# Fitting a minibinder to a charged surface on a DUF306 protein

This site on a DUF306 domain-containing protein from Pseudomonadota poses a mixed chemical problem. Its strands carry hydrophobic side chains among many acidic ones, with arginines and lysines nearby. A binder has to cover the greasy parts while leaving the charged groups either a partner or access to water.

Here an 83-residue minibinder is edited step by step, and each design is compared with the current lead, the best one so far. All structures and outcomes are computed predictions, and none has been checked by experiment.

Target sequence: MDFQSFLANGQVSVAFGTTYEALPEGFKTIRRHDIDKASGAFALYPDGIELLFEDGRLCLVQYEIARLGTLRLAGNIITGRTSLQDFKGYLDALRISYTECTQDDQQILVTTQHVKIYFENGMFATALKSW

Starting binder: NNNEDVEYVPMIVTMPDGSTETLETDKEFLRQDLSSPKTVGRYLARKYGADRARLREVDGKLRYEIEKDGELTVVEVPLSDIN

## 1. What does F29W do in the binder's first helix?

Predicted binding is weaker. The binder's Phe29 rests against the target's His33, Ile35 and Tyr45, and tryptophan keeps these while reaching Asp34 and Ala43. Elsewhere, the binder's Thr39 leaves target Ile35, and its Tyr43 loses a hydrogen bond to target Ser39. The larger ring may fit only at the second helix's expense.

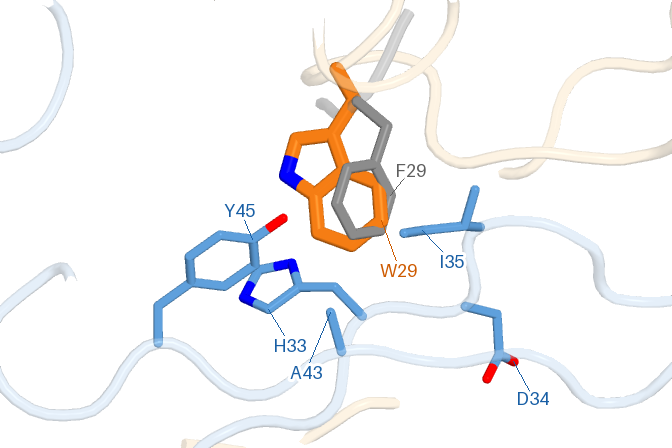
F29W beside the target's His33, Ile35 and Tyr45, with the old side chain gray, the new one orange and target residues blue. Dashes in these pictures mark polar contacts in a single prediction; the text goes by what most predictions agree on, which may be fewer bonds.

## 2. How do D5A, V6T and R42K fare together?

The modelled interaction gets weaker, and no reliable bound structure emerges. In the current lead, loop residues Asp5 and Val6 only graze the target's Arg31, while Arg42 in the second helix hydrogen-bonds to target Tyr118 and touches Leu128. Losing that arginine is a plausible cause, but the edits cannot be separated.

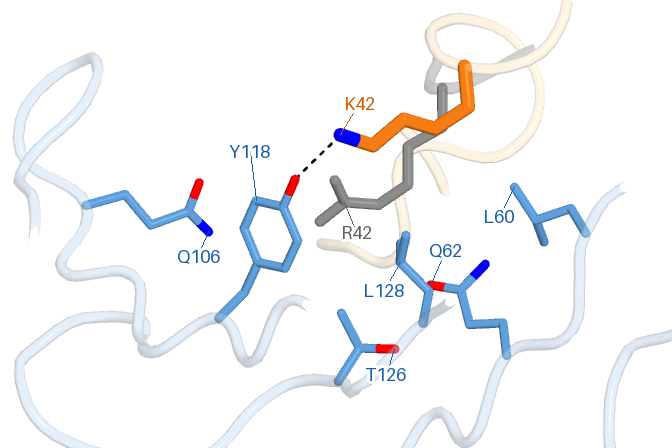
R42K with nearby target residues, including Tyr118 and Leu128.

## 3. What happens when F29M trades a ring for a flexible chain?

Predicted binding is about the same, so the starting design remains the current lead. Methionine touches the target's His33, Ile35 and Tyr45 just as phenylalanine does. This suggests that an adaptable hydrophobic chain can cover the patch without being aromatic.

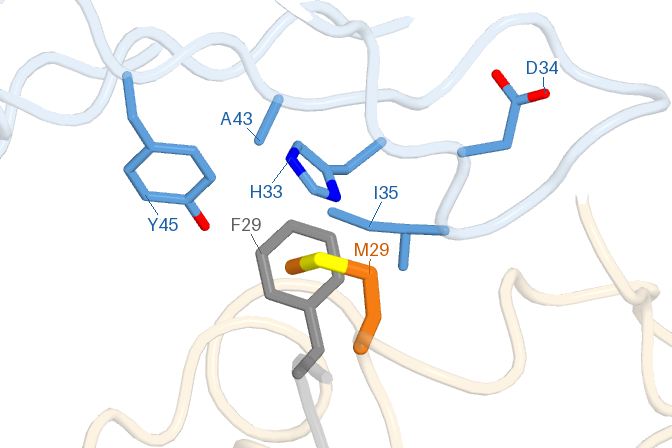
F29M next to the target's His33, Ile35 and Tyr45.

## 4. What comes of adding a charge to the first strand with Y8K?

This edit weakens the modelled interaction. The binder's Tyr8 hydrogen-bonds to the target's Asp34 and lies against both Asp34 and Lys37. Lysine makes a salt bridge with Asp34 but gives up Lys37, which also loses its backbone hydrogen bond to binder Glu24. The charge pair apparently cannot replace the ring's support for the strand pairing.

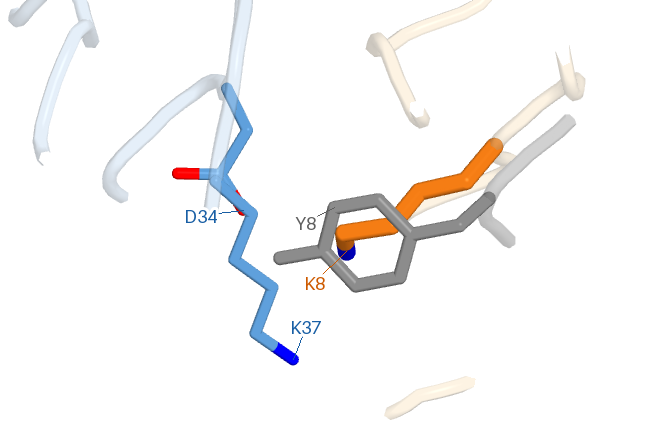
Y8K with the target's Asp34 and Lys37.

## 5. What is the joint effect of N2I, K38R and R46K?

Predicted binding is stronger, and this design becomes the current lead. The binder shifts, and position 2 of its opening loop, previously without a steady partner, now touches the target's His33, Tyr45 and Arg67, with its backbone hydrogen-bonded to His33.

In the second helix, Arg38 drops the contacts that Lys38 made with target Glu64 and Glu120, and position 46 moves its salt bridge from target Glu54 to Asp55. The newly engaged loop may explain the gain, though no single edit can take the credit.

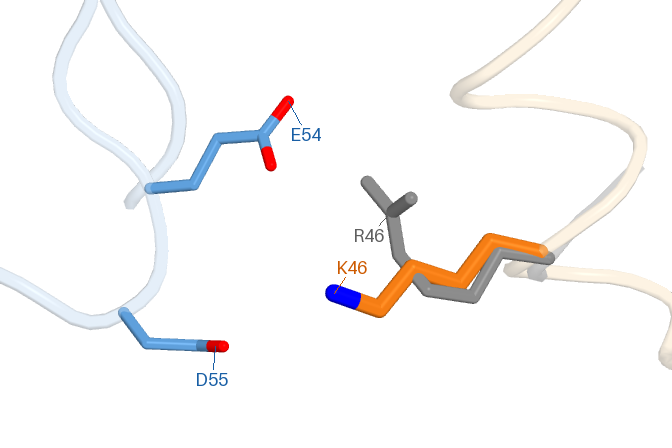
R46K near the target's Glu54 and Asp55, with the old binder laid onto the new pose.

## 6. Where do I2N, T39R and K46R take the design?

They make the modelled interaction weaker. In the second helix, Thr39 touches the target's Ile35, whereas Arg39 hydrogen-bonds to Tyr45 and forms salt bridges with Glu50 and Glu64, but sits near the like charge of target Arg67.

The other edits are reversions. As the binder moves, Asn2 trades the isoleucine's contacts for a hydrogen bond to the backbone of target Lys28, and Arg46 pairs with target Glu54 again. Either repulsion or lost loop packing could be responsible.

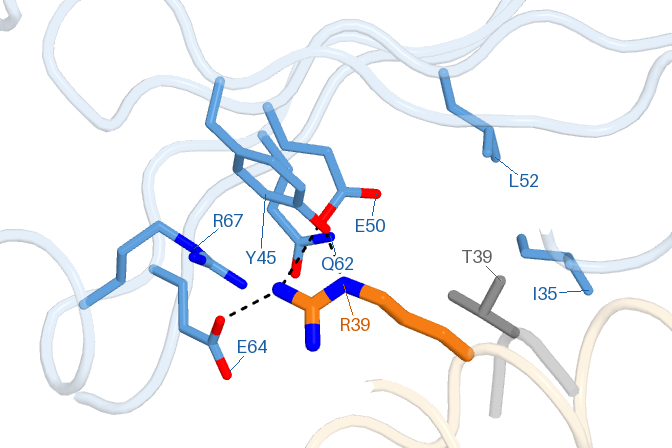
T39R among target residues including Tyr45, Glu50, Glu64 and Arg67.

## 7. What does P37L change in the second helix?

The modelled interaction gets stronger, and the edit joins the current lead. The binder's Pro37 touches the target's Gln62, Thr126 and Leu128, yet leucine has no steady partner at all.

Instead the binder resettles. Its Asp26 gains a salt bridge with target Arg31, its Ser35 a hydrogen bond to Glu64, and its Asn3 one to the backbone of Arg32, while its Ile2 leaves His33 and Tyr45. Proline constrains a backbone, so the benefit may come from allowing this new placement.

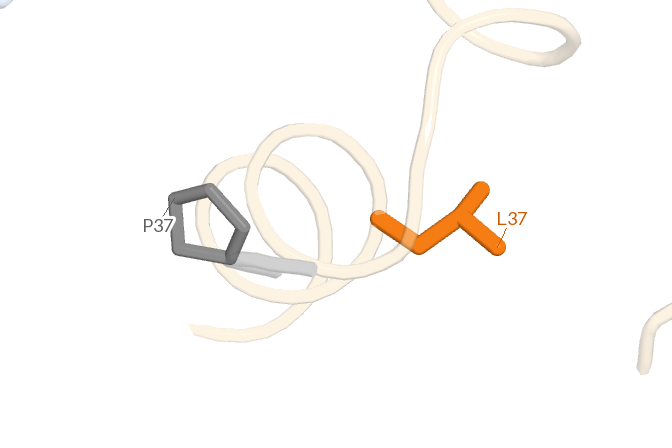
P37L with the old binder laid onto the new pose and no target residue close enough to draw.

## 8. How does the first helix take F29L?

Predicted binding weakens. Leucine touches the same target residues as Phe29, namely His33, Ile35 and Tyr45, so the contacts do not explain the result. Perhaps its short, branched shape covers them less fully than phenylalanine or methionine can.

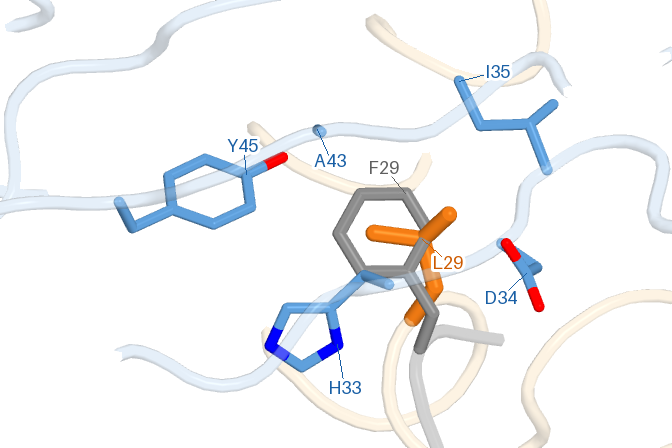
F29L beside the target's His33, Ile35 and Tyr45.

## 9. What if D26N removes a charge from the second strand?

The modelled interaction becomes far weaker. The binder's Asp26 forms a salt bridge with the target's Arg31, hydrogen-bonds to His33 and pairs its backbone with Asp34. Asparagine loses the links to Arg31 and His33, and the backbone pairing moves to Ile35 as the binder shifts. Binder Tyr8 also lets go of Asp34. The carboxylate seems to help keep the strands aligned.

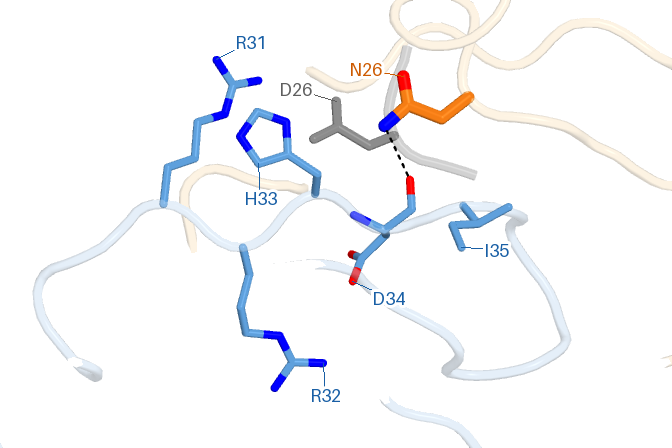
D26N alongside the target's stretch from Arg31 to Ile35.

## 10. Does S35Y matter at the start of the second helix?

Predicted binding is essentially unchanged, and the current lead keeps Ser35. Serine hydrogen-bonds to the target's Glu64, while tyrosine leans on Glu64 and Ala66. The binder's Asp33 also gains a salt bridge with target Arg67, so the new contacts may roughly repay the lost bond.

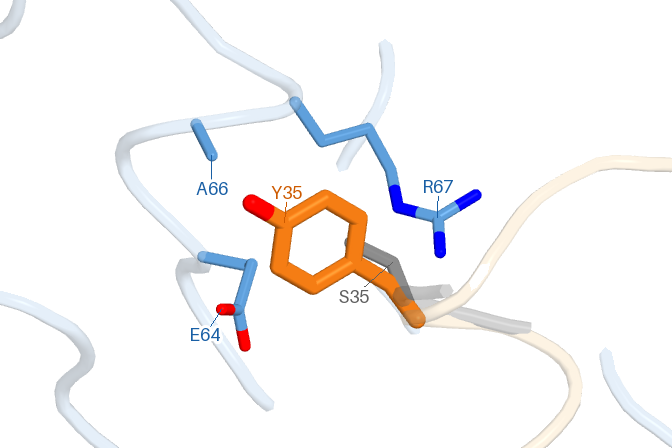
S35Y with the target's Glu64, Ala66 and Arg67.

## 11. How does T39H play out one turn along that helix?

It leaves predicted binding much weaker. In the current lead, Thr39 hydrogen-bonds to the target's Tyr45 and Glu50. Histidine keeps Glu50 and swaps Tyr45 for Gln62. Meanwhile binder Asp26 loses its hydrogen bond to target His33, and binder Val40 comes off Ile35. The rigid ring may be hard to accommodate without disturbing those contacts.

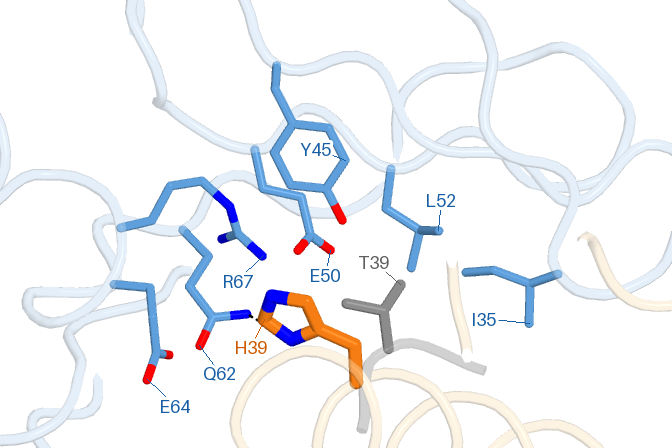
T39H among target residues including Tyr45, Glu50 and Gln62.

## 12. What follows when F29Q puts an amide in the first helix?

The result is a far weaker modelled interaction. Glutamine keeps Phe29's contact with the target's His33 but loses Ile35 and Tyr45, and binder Asp26 no longer hydrogen-bonds to His33. Since the similarly sized methionine is tolerated in an earlier design, polarity is the likely problem.

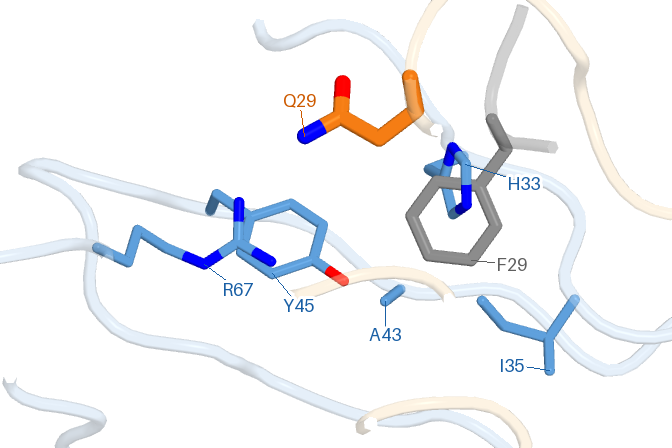
F29Q near the target's His33, Ile35 and Tyr45.

## 13. What does T39R do on its own?

Predicted binding is stronger, making this design the current lead. In place of threonine's hydrogen bonds to the target's Tyr45 and Glu50, arginine forms a salt bridge with Glu50 and lies against Ile35 and Leu52. Its hydrocarbon stem and charged tip appear well suited to greasy residues beside an acid.

Unlike in design 6, no close approach to target Arg67 appears. The binder's placement and other residues also differ, a reminder that an edit's outcome in a group need not hold when it is tried alone.

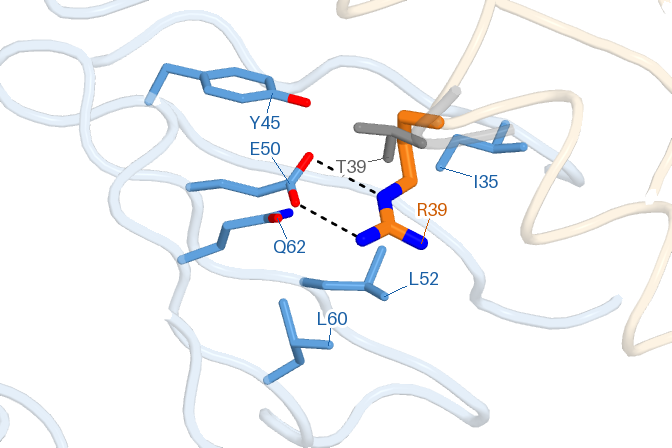
T39R with target residues including Ile35, Glu50 and Leu52.

## 14. How does F29L fare with Arg39 in place?

Once again the modelled interaction gets weaker. This time leucine touches the target's His33 and Ile35 but misses Tyr45, and the binder's Asn3 loses contacts with target Tyr20, Ile30 and Arg31. The same outcome in two backgrounds suggests that leucine's shape suits this patch poorly.

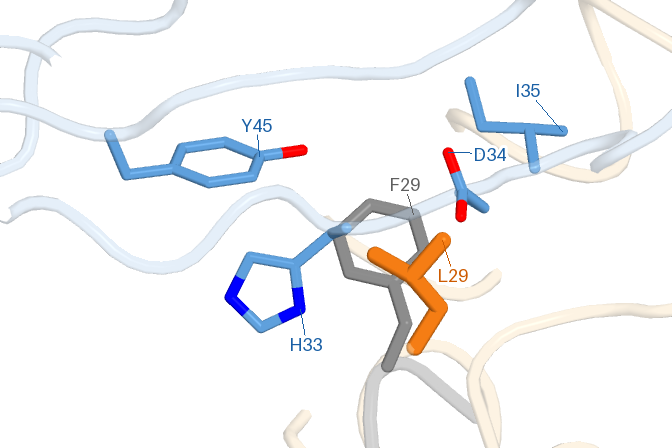
F29L with the target's His33, Asp34, Ile35 and Tyr45.

## 15. What does the longer side chain of S35Q bring?

Predicted binding is far weaker. Glutamine replaces serine's hydrogen bond to the target's Glu64 with simple contact, and bonds to Glu120 instead. The binder's Asn3 also loses its hold on target Ile30 and Arg31. Reaching for a new partner may unsettle the binder, though the contacts do not clearly account for so large a drop.

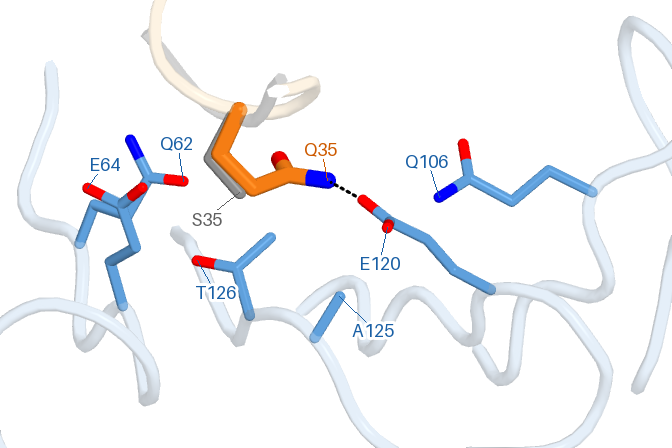
S35Q near the target's Glu64 and Glu120, with the old binder laid onto the new pose.

## 16. What is the effect of Y43I in the second helix?

The modelled interaction weakens sharply. The binder's Tyr43 lies against the target's Ile35, Asp36 and Ala41 and hydrogen-bonds to Asp36. Isoleucine keeps Ile35 and Ala41 and adds Leu52 and Glu54, but loses Asp36 entirely. Binder Arg39 also comes off Ile35. This position appears to need tyrosine's combination of a flat ring and a hydroxyl.

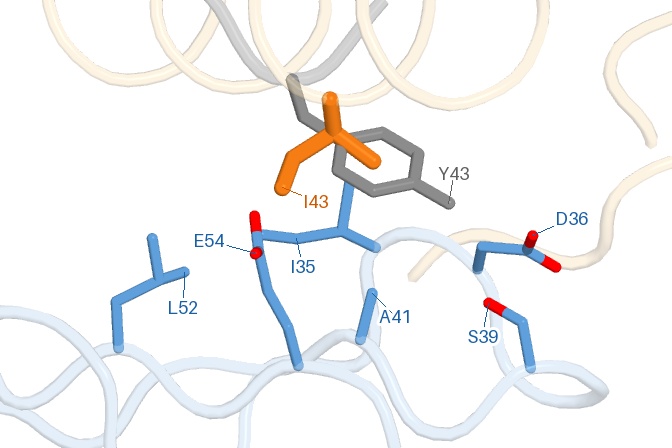
Y43I among target residues including Ile35, Asp36, Ala41 and Leu52.

## 17. What difference does the extra methyl group of S35T make?

Predicted binding is much weaker, so serine stays. Threonine touches the target's Glu64 but hydrogen-bonds to Arg67 instead, and binder Asn3 loses contacts with target Tyr20, Ile30 and Arg31.

The lost Glu64 bond is unlikely to be the whole story, since tyrosine gives it up without penalty in an earlier background. Threonine and glutamine both loosen the opening loop, which may be part of the cost.

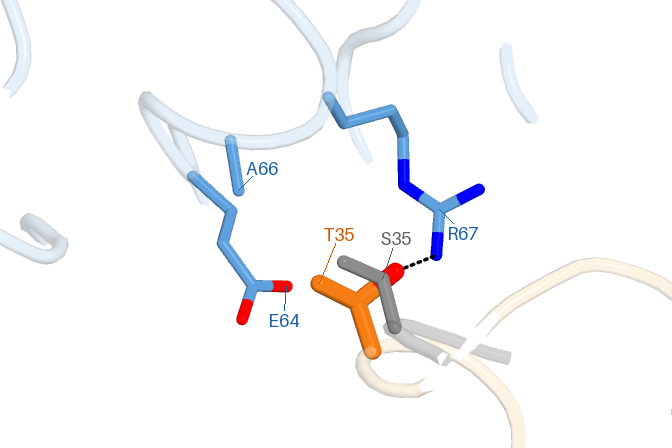
S35T beside the target's Glu64, Ala66 and Arg67.

## What this target wants from a binder

The best design overall is design 13, which carries N2I, P37L, K38R, T39R and R46K. Its predicted binding is far stronger than the starting binder's, and its interface is modelled with confidence.

Final binder: NINEDVEYVPMIVTMPDGSTETLETDKEFLRQDLSSLRRVGRYLAKKYGADRARLREVDGKLRYEIEKDGELTVVEVPLSDIN

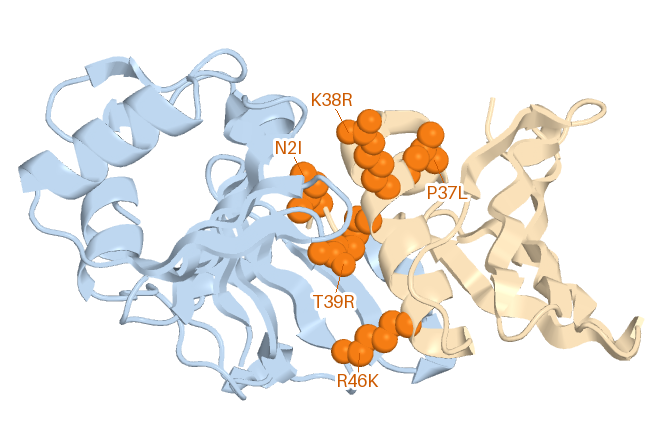
The final complex, with the target pale blue, the binder pale orange and side chains that differ from the start shown as orange spheres.

The predictions favor a binder that pairs a strand with the target's backbone from Asp34 to Lys37. Binder residues 24 to 26 do this, supported by the negative charge of Asp26 facing target Arg31 and His33, and by the ring of Tyr8 across target Asp34 and Lys37.

Around the target's Ile35, they favor hydrophobic cover with polar groups aimed at the neighboring acids. That means phenylalanine at binder position 29, with methionine comparable in the starting design, arginine at 39 reaching target Glu50, and tyrosine at 43 bonding to target Asp36.

At the edges, the final model has binder Ser35 bonded to target Glu64, and binder Asn3 to target Tyr20 and nearby backbone. The binder's Lys46, Lys47 and Arg52 meet the target's Glu54, Asp36 and Asp104 respectively, although none of those pairs is tested alone. Leucine is favored over proline at binder position 37, apparently for how it lets the binder sit.

The predictions argue against tryptophan, leucine or glutamine at binder position 29, lysine at 8, asparagine at 26, glutamine or threonine at 35, histidine at 39 and isoleucine at 43. Several of these make new local contacts while others vanish farther away, so each edit is best judged across the whole interface.